The target, a DUF1902 domain-containing protein from Cyanophyceae: MERVVKNVSMVNPHRYKVEAFWDQDAEVWIAQSEDVAGLVTESPTLEELTLKLKQMIPELLVANHLITPNTRQSITFELTTRREEYISVA

The starting nanobody (VHH): QVQLVESGGALVQPGGSLRLSCAASGFTFGDYPMRWYRQAPGKEREWVATISSGGRLTAYEDSVKGRFTISRDDARNTVYLQMNSLKPEDTAVYYCAKPMFTYNGNIETDSWGQGTQVTVSS

A model of the two together, with the target as the first chain:
């Protein structure tokens, strides 16, 4: 007897991964995502970046046909950040 | 009212190049990221490229990386897509898009242009 394992969830709970890194020259957080096609944005703070992501992610998921408008489900995203700093010790 | 008018689509041979343009009006162009999408016959519209407001950041769908370049000219309210090394699978109607920052996408249908046809065939 064969079993078919469904490996894809089209609905909640999907966790969309977003990566952000600090751009020292521009003094902003840059966010991108392999899970949300077309997501690229920046903000001076993680708090503002998070607010932008809350608006942009559902818009892109609708535009990319991954969710339908007026869904009653919560969307979860995971924000992973990276910031490298130089410290001089004299 | 938001208006987006794409142009520059043409019939071209494989390996050829095209530059698409999208003239924008009805909003503060420089405040918004802009995107290109394409729709091949019988397929759903798919994302191709994004450029951030101010033009500093770009992102591309994997199959076009290294071949396509998105750019913008905020003084002319225009976004461009330079398409090089074109392949038959790039055949599609290309649309530019202004992102919608509302949760109800049904009401914001005017954020897409009419599209411009790109055909790549020998």
């Amino acid at each position: 007897m064969e079993r078919v394992v469904k490996n894809v969830s089209m609905v909640n709970p999907h966790r969309y991964k977003v990566e952000a890194f600090w751009d020292q020259d521009a003094e902003v957080w840059i966010a991108q995502s392999e899970d949300v096609a077309g997501l690229v944005t920046e903000s001076p703070t993680l708090e503002e970046l998070t607010l932008k992501l809350k608006q942009m992610i559902p818009e892109l998921l609708v535009a990319n046909h991954l969710i339908t408008p007026n869904t009653r489900q919560s969307i979860t995203f995971e924000l992973t950040t990276r910031r490298e700093e130089y410290i001089s010790v004299a | 009212q938001v208006q987006l008018v794409e142009s520059g689509g043409a019939l071209v041979q494989p390996g050829g190049s095209l530059r698409l343009s999208c003239a924008a009006s009805g909003f503060t162009f420089g405040d918004y990221p802009m995107r290109w999408y394409r729709q091949a016959p019988g397929k759903e519209r798919e994302w191709v490229a994004t450029i951030s407001s101010g033009g500093r950041l770009t992102a591309y769908e994997d199959s076009v990386k290294g071949r396509f370049t998105i750019s913008r000219d905020d003084a002319r309210n225009t976004v461009y897509l330079q398409m090089n090394s074109l392949k038959p699978e790039d055949t599609a109607v290309y649309y530019c898009a202004k992102p919608m920052f509302t949760y109800n996408g049904n009401i914001e249908t005017d954020s897409w242009g009419q599209g411009t046809q790109v055909t790549v065939s020998s």

The site spanned strands, a helix and neighbouring loops of the target. The binder's CDR2 lay against the strands around target Ile30, Val40 and Glu42, while CDR1 and CDR3 met the helix at Met56, Glu59 and Leu60. The framework reached target Ala37, Gly38 and Ala63 through His65. Numbering is sequential along each chain, without an antibody scheme, and all substitutions were in the binder. Structures and changes in binding alike came from prediction, not measurement.

Round 1 tried R56V in CDR2, where arginine formed salt bridges with target Asp23 and Glu42 and touched Ala26. Computed binding fell sharply, and no reliable pose emerged. Valine probably lacked the reach and charge to engage this acidic patch.

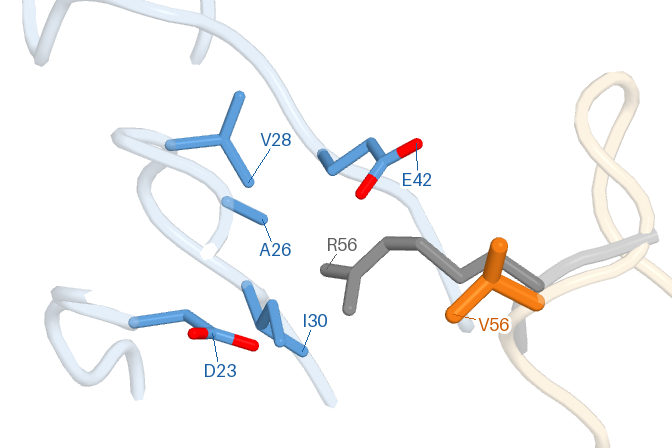
R56V laid onto the earlier pose near target Asp23, Ala26 and Glu42, with the old side chain gray, the new one orange and target residues blue. Only one of the repeated predictions is pictured each time, with dashes for its possible hydrogen bonds; a bond that most other predictions lack is treated as absent in the text.

Round 2 made L57I at a CDR2 leucine resting against target Ile30 and Val40. Computed binding went up, and this variant became the template, the best design so far and the basis for further substitutions. Ile57 kept both contacts and added target Gln32, while binder Ser52 and the Gly54 backbone engaged Glu42. The reshaped side chain may have seated the loop better on the strands.

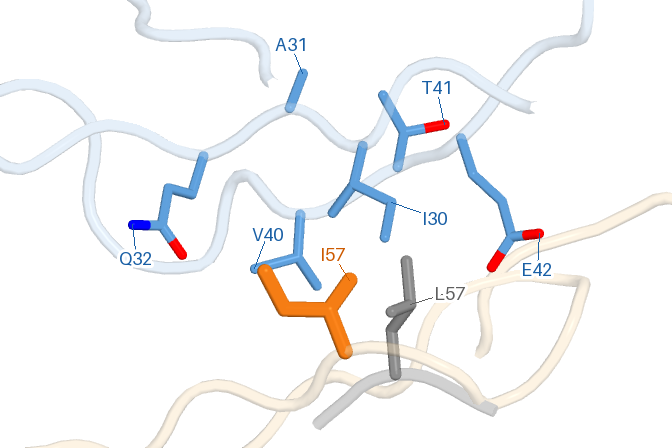
L57I beside target Ile30, Gln32 and Val40.

In round 3, I57N put an amide in place of the isoleucine touching target Ile30, Gln32 and Val40. The result was a large drop in computed binding, with no dependable pose. A polar group was probably a poor partner for this largely hydrophobic patch.

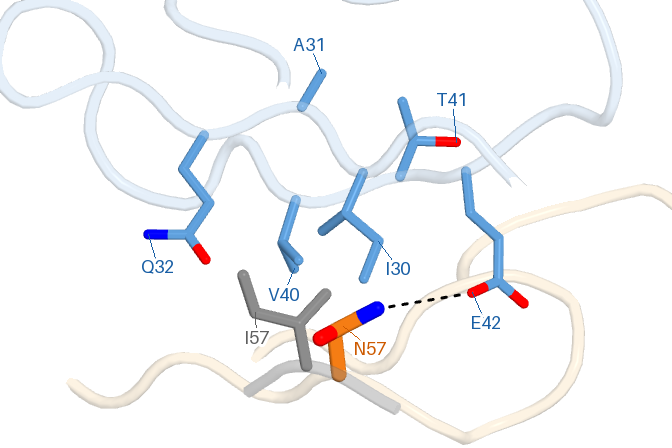
I57N beside target Ile30, Gln32 and Val40.

Round 4 tested S53A, removing the hydroxyl from a CDR2 serine that grazed target Glu42. Computed binding went down. Alanine grazed the same residue, so the contacts did not explain the loss.

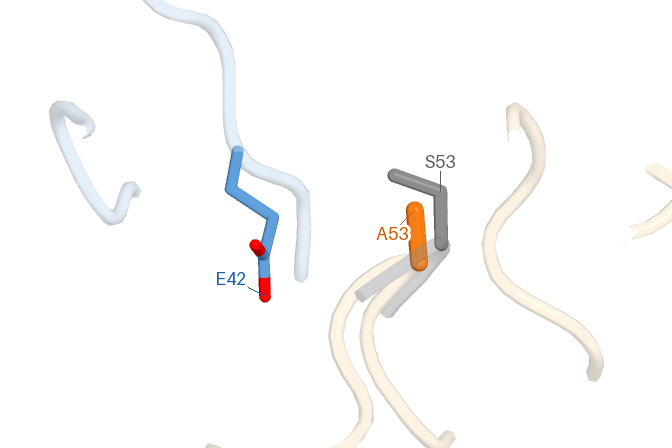
S53A near target Glu42.

Round 5 combined P33R in CDR1 with Y103H in CDR3. The proline lightly touched target Val40, Thr41 and Met56, and the tyrosine brushed Asn70. Computed binding dropped steeply, and the binder could not be placed reliably. Arginine may have crowded the interface, but the two effects were not separated.

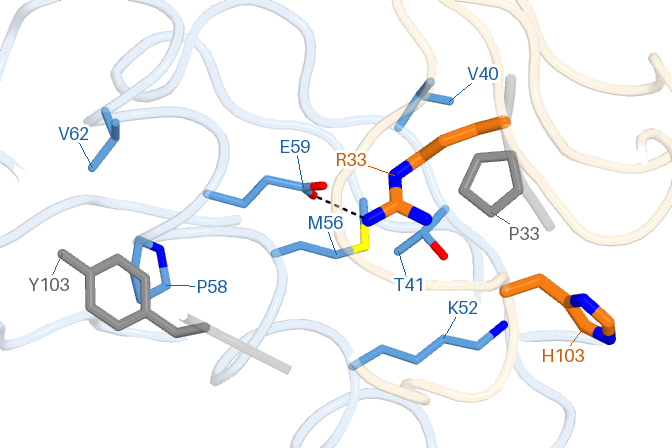
P33R and Y103H with target Val40, Thr41, Met56 and Glu59.

Round 6 introduced T50L in CDR2, where threonine hydrogen-bonded to the backbone of target Gly38 and lay against Val40. Computed binding was far lower, and the pose was uncertain. Leucine has no hydroxyl for that bond and may also have been too bulky.

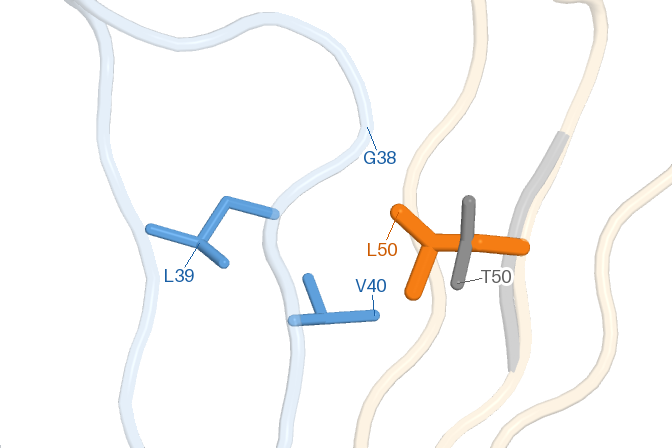
T50L laid onto the earlier pose by target Gly38 and Val40.

Round 7 paired P99A and G105Y in CDR3. The proline only skimmed target Glu59, and the glycine had no consistent partner. Computed binding rose, and both substitutions entered the template. Ala99 lightly touched target Met56 and Glu59, and Tyr105 packed against Pro58. Elsewhere, binder Pro33 settled against target Met56, Arg56 gained a backbone hydrogen bond to target Glu42, and Ile107 lost its contact with target Glu59. Either the new ring or a backbone freed of proline could have helped.

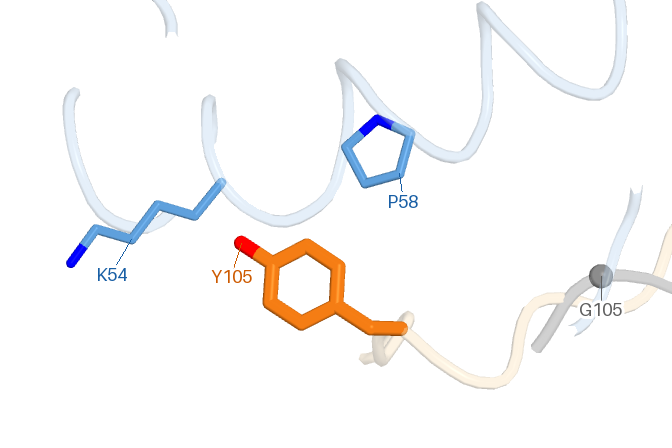
G105Y near target Lys54 and Pro58, with the old binder laid onto the new pose.

Round 8 changed CDR3 charges with Y103E and E108K. The tyrosine now rested on target Gln55, while the glutamate made no lasting contact. A large fall in computed binding followed, without a trustworthy pose. Losing the ring or placing an acid near target Glu59 might have been responsible, though E108K could also have contributed.

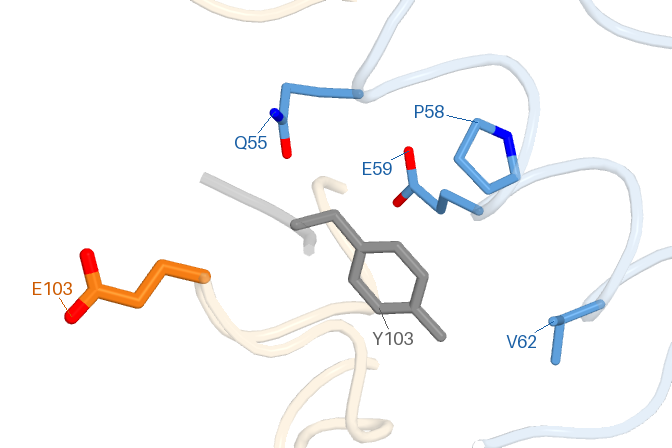
Y103E laid onto the earlier pose near target Gln55, Pro58 and Glu59.

In round 9, S52Y enlarged a CDR2 serine that touched target Thr41 and Glu42 and hydrogen-bonded to the latter. Computed binding went far down. The binder adopted a different pose, with Tyr52 hydrogen-bonding to target Asp23 and touching Ile30. The ring probably did not fit the serine's space, so its new contacts came at the expense of the original arrangement.

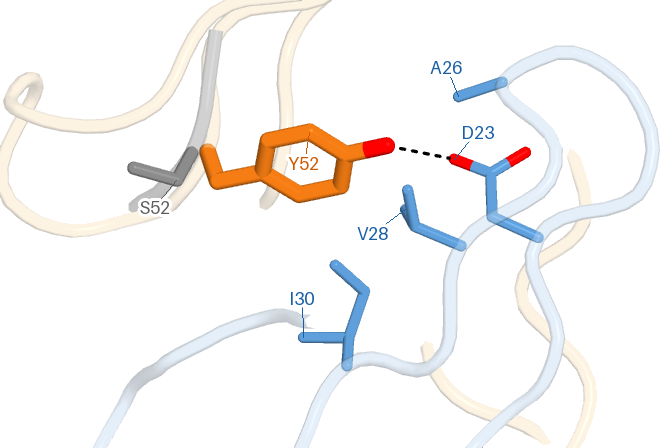
S52Y near target Asp23 and Ile30, with the old binder laid onto the new pose.

Round 10 tried Y103S alone, removing the ring that lay against target Gln55. Computed binding again fell heavily, leaving no convincing pose. This implicated binder Tyr103 directly: despite its modest contact, its bulk may have supported both the packing against the helix and the shape of CDR3.

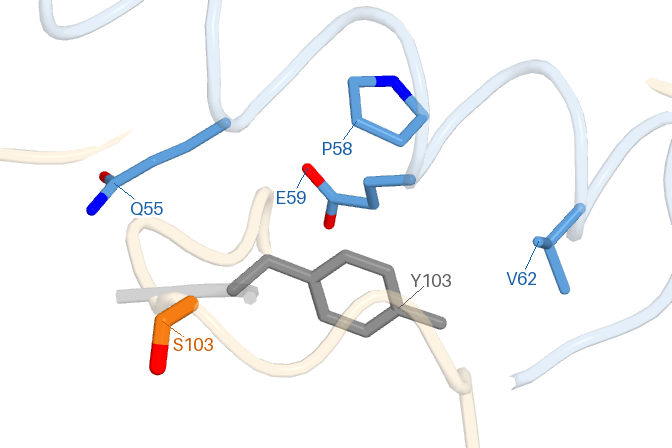
Y103S near target Gln55, Pro58, Glu59 and Val62.

Round 11 made T102H at a CDR3 position with no regular target contact. Computed binding was essentially unchanged, and the template kept threonine. Histidine found no partner either, which likely explained the tolerance, although binder Arg56 lost its backbone hydrogen bond to target Glu42.

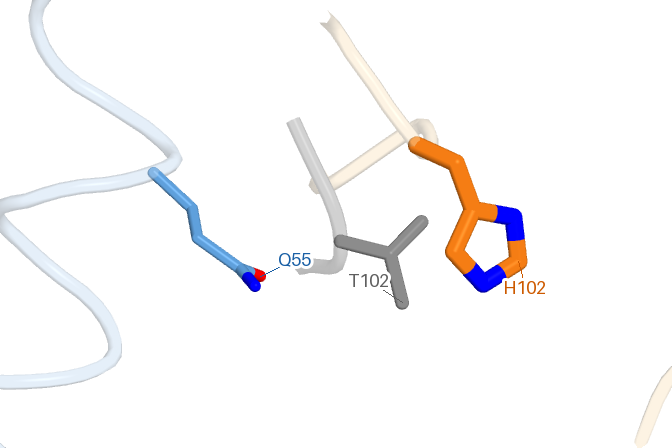
T102H near target Gln55.

Round 12 joined G55D in CDR2 with N106S in CDR3, at residues that just reached target Glu42 and Asn70, respectively. Computed binding declined sharply, and no clear pose was found. Aspartate may have repelled Glu42 or strained a turn that needed glycine, but neither substitution was tested alone.

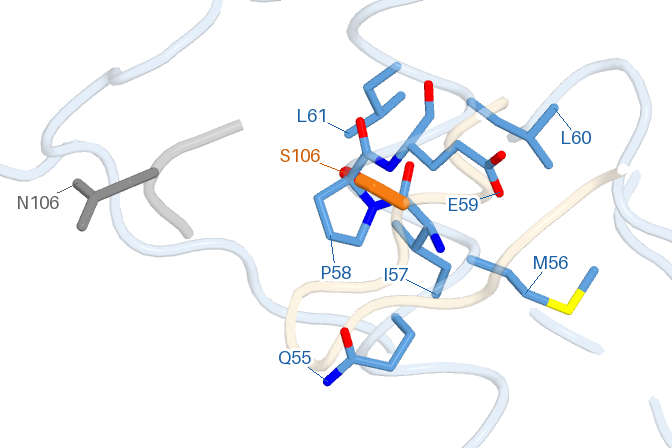
N106S laid onto the earlier pose near target Gln55, Pro58 and Glu59.

Round 13 replaced two isoleucines through I57D and I107L. The first contacted target Ile30, Gln32 and Val40, and the second, in CDR3, touched Val62. The pair sent computed binding far down and left the pose unresolved. A charge on the hydrophobic strand patch was the likely cause, given the earlier asparagine result, though a cost from I107L remained possible.

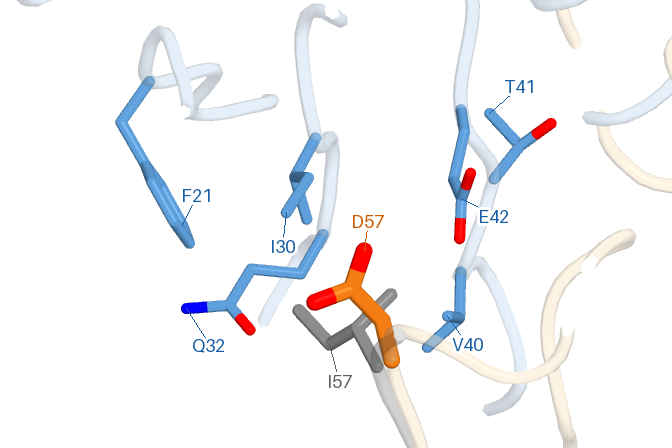
I57D laid onto the earlier pose by target Ile30, Gln32 and Val40.

Round 14 tested S52H at the serine that sat against target Thr41 and hydrogen-bonded to Glu42. Computed binding dropped by a wide margin, with no reliable pose. Together with the tyrosine result, this suggested too little room for a ring, even one able to form hydrogen bonds.

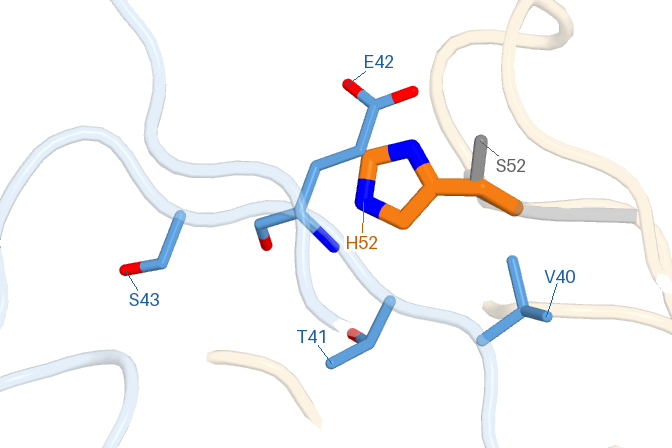
S52H laid onto the earlier pose by target Val40, Thr41 and Glu42.

In round 15, S53E placed an acid at a CDR2 serine that by then had no consistent target contact. Computed binding rose sharply, and the substitution joined the template. Glu53 formed a salt bridge with target Lys52, hydrogen-bonded to Thr41 and the Glu42 backbone, and packed against both strand residues. Binder Pro33 and Ser52 gained contacts with target Thr41 and Val40, respectively, and the Gly55 backbone bonded to Glu42. Glutamate apparently had the length and charge to link strand and helix, which serine and alanine lacked.

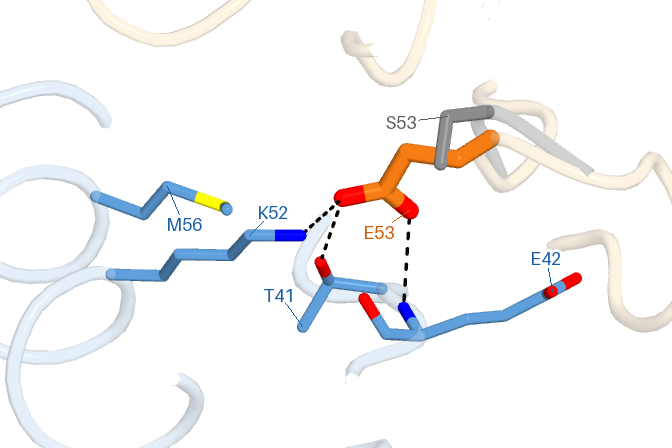
S53E with target Thr41, Glu42 and Lys52.

Round 16 combined P33M and E53W. The proline rested on target Thr41, and the glutamate engaged Thr41, Glu42 and Lys52. There was a steep loss of computed binding and no credible pose. Tryptophan could not keep the salt bridge, a plausible cause, but methionine may also have disturbed the fit of CDR1.

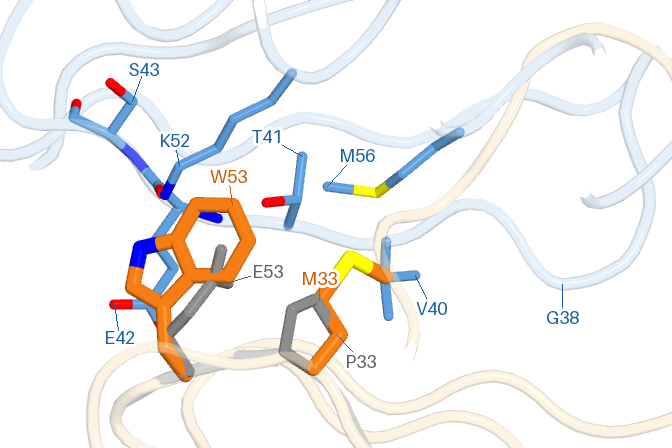
E53W and P33M laid onto the earlier pose near target Thr41, Glu42 and Lys52.

Round 17 tried I57F at the isoleucine covering target Ile30, Gln32 and Val40. Computed binding held about level, and isoleucine stayed. Phe57 touched target Asp23 and Ile30. Binder Ser52 and Gly55 lost strand contacts and Glu53 came close to the like-charged target Glu42, while binder Met100 and Phe101 gained packing on the helix. These shifts may have offset one another, with the ring still providing hydrophobic cover.

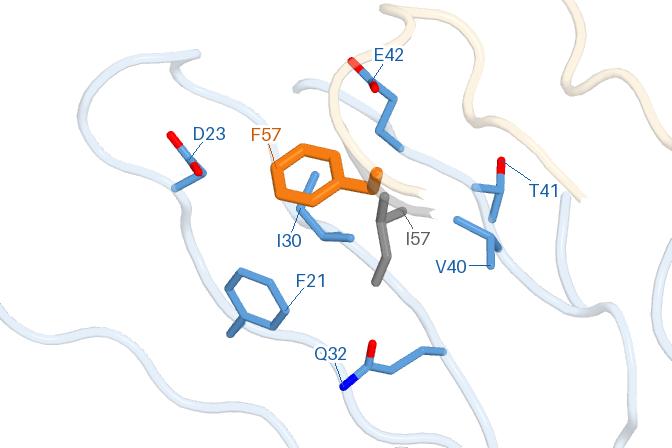
I57F near target Asp23, Ile30 and Val40.

Round 18 made the reversion Y105G, removing a ring that now lay against target Pro58, Glu59 and Val62. Computed binding scarcely moved, and the template retained tyrosine. Glycine only brushed target Asn70, so the ring's contacts appeared dispensable in this background. That hinted at a role for P99A in round 7, although Glu53 had arrived since and could have masked a loss.

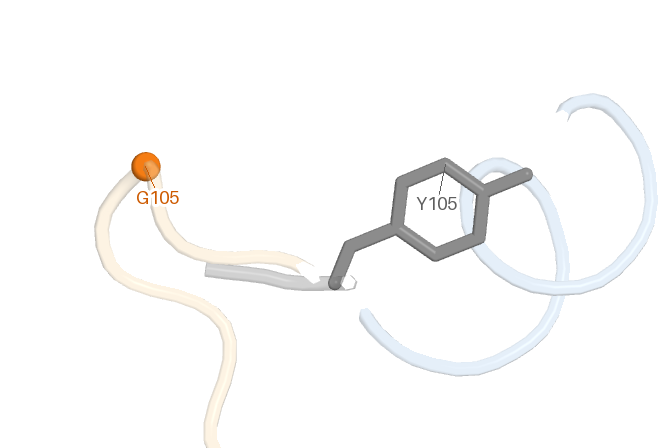
Y105G, with the old binder laid onto the new pose and no target residue close enough to draw.

Round 19 introduced G54Y at a CDR2 glycine whose backbone hydrogen-bonded to target Glu42. Computed binding stayed much the same, so glycine was kept. Tyr54 preserved the bond and packed against Glu42, and binder Thr50 gained packing on target Gly38. However, binder Gly55 lost its bond to Glu42, and Glu53 drew near that acid. The position probably tolerated a ring because its main interaction used the backbone.

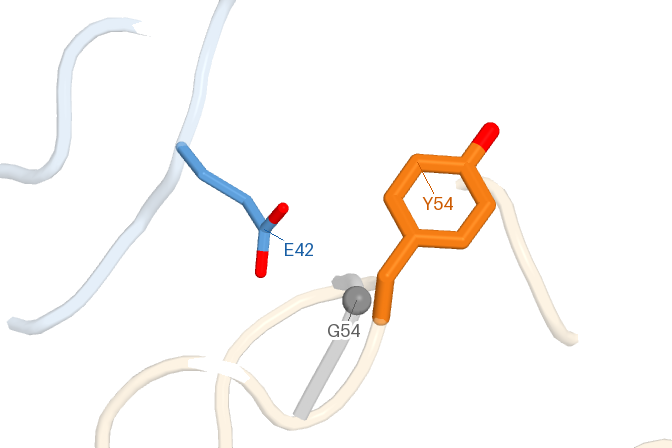
G54Y beside target Glu42.

The best design overall was the template from round 15, carrying S53E, L57I, P99A and G105Y, with computed binding far above the start: QVQLVESGGALVQPGGSLRLSCAASGFTFGDYPMRWYRQAPGKEREWVATISEGGRITAYEDSVKGRFTISRDDARNTVYLQMNSLKPEDTAVYYCAKAMFTYNYNIETDSWGQGTQVTVSS

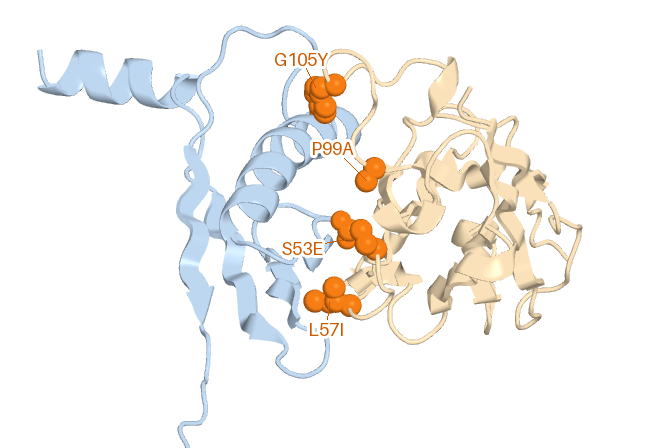
The final complex, with the target pale blue, the binder pale orange and side chains that differ from the start as orange spheres.

The predictions favored a binder whose CDR2 fitted closely against the target's strands. That meant small hydroxyl-bearing residues at 50 and 52, glutamate at 53 to reach target Thr41 and Lys52, and arginine at 56 for the acidic patch around Glu42. Position 57 called for a hydrophobic side chain over target Ile30, with isoleucine ahead of leucine and phenylalanine about level with isoleucine. The backbones of binder Gly54 and Gly55 also bonded to target Glu42.

On the helix side, the predictions favored keeping binder Tyr103, while positions 102 and 105 tolerated the alternatives tried, as did 54 in CDR2. Binder Arg35, Met100 and Phe101 met the helix around Glu59, and framework Tyr37, Glu44, Arg45 and Trp47 completed the interface, but none was varied. The clearest things to avoid were rings at 52, leucine at 50, alanine at 53, valine at 56, polar residues at 57 and serine at 103. Larger residues at 33, tryptophan at 53 and aspartate at 55 also warranted caution, though their losses in computed binding came only in paired substitutions.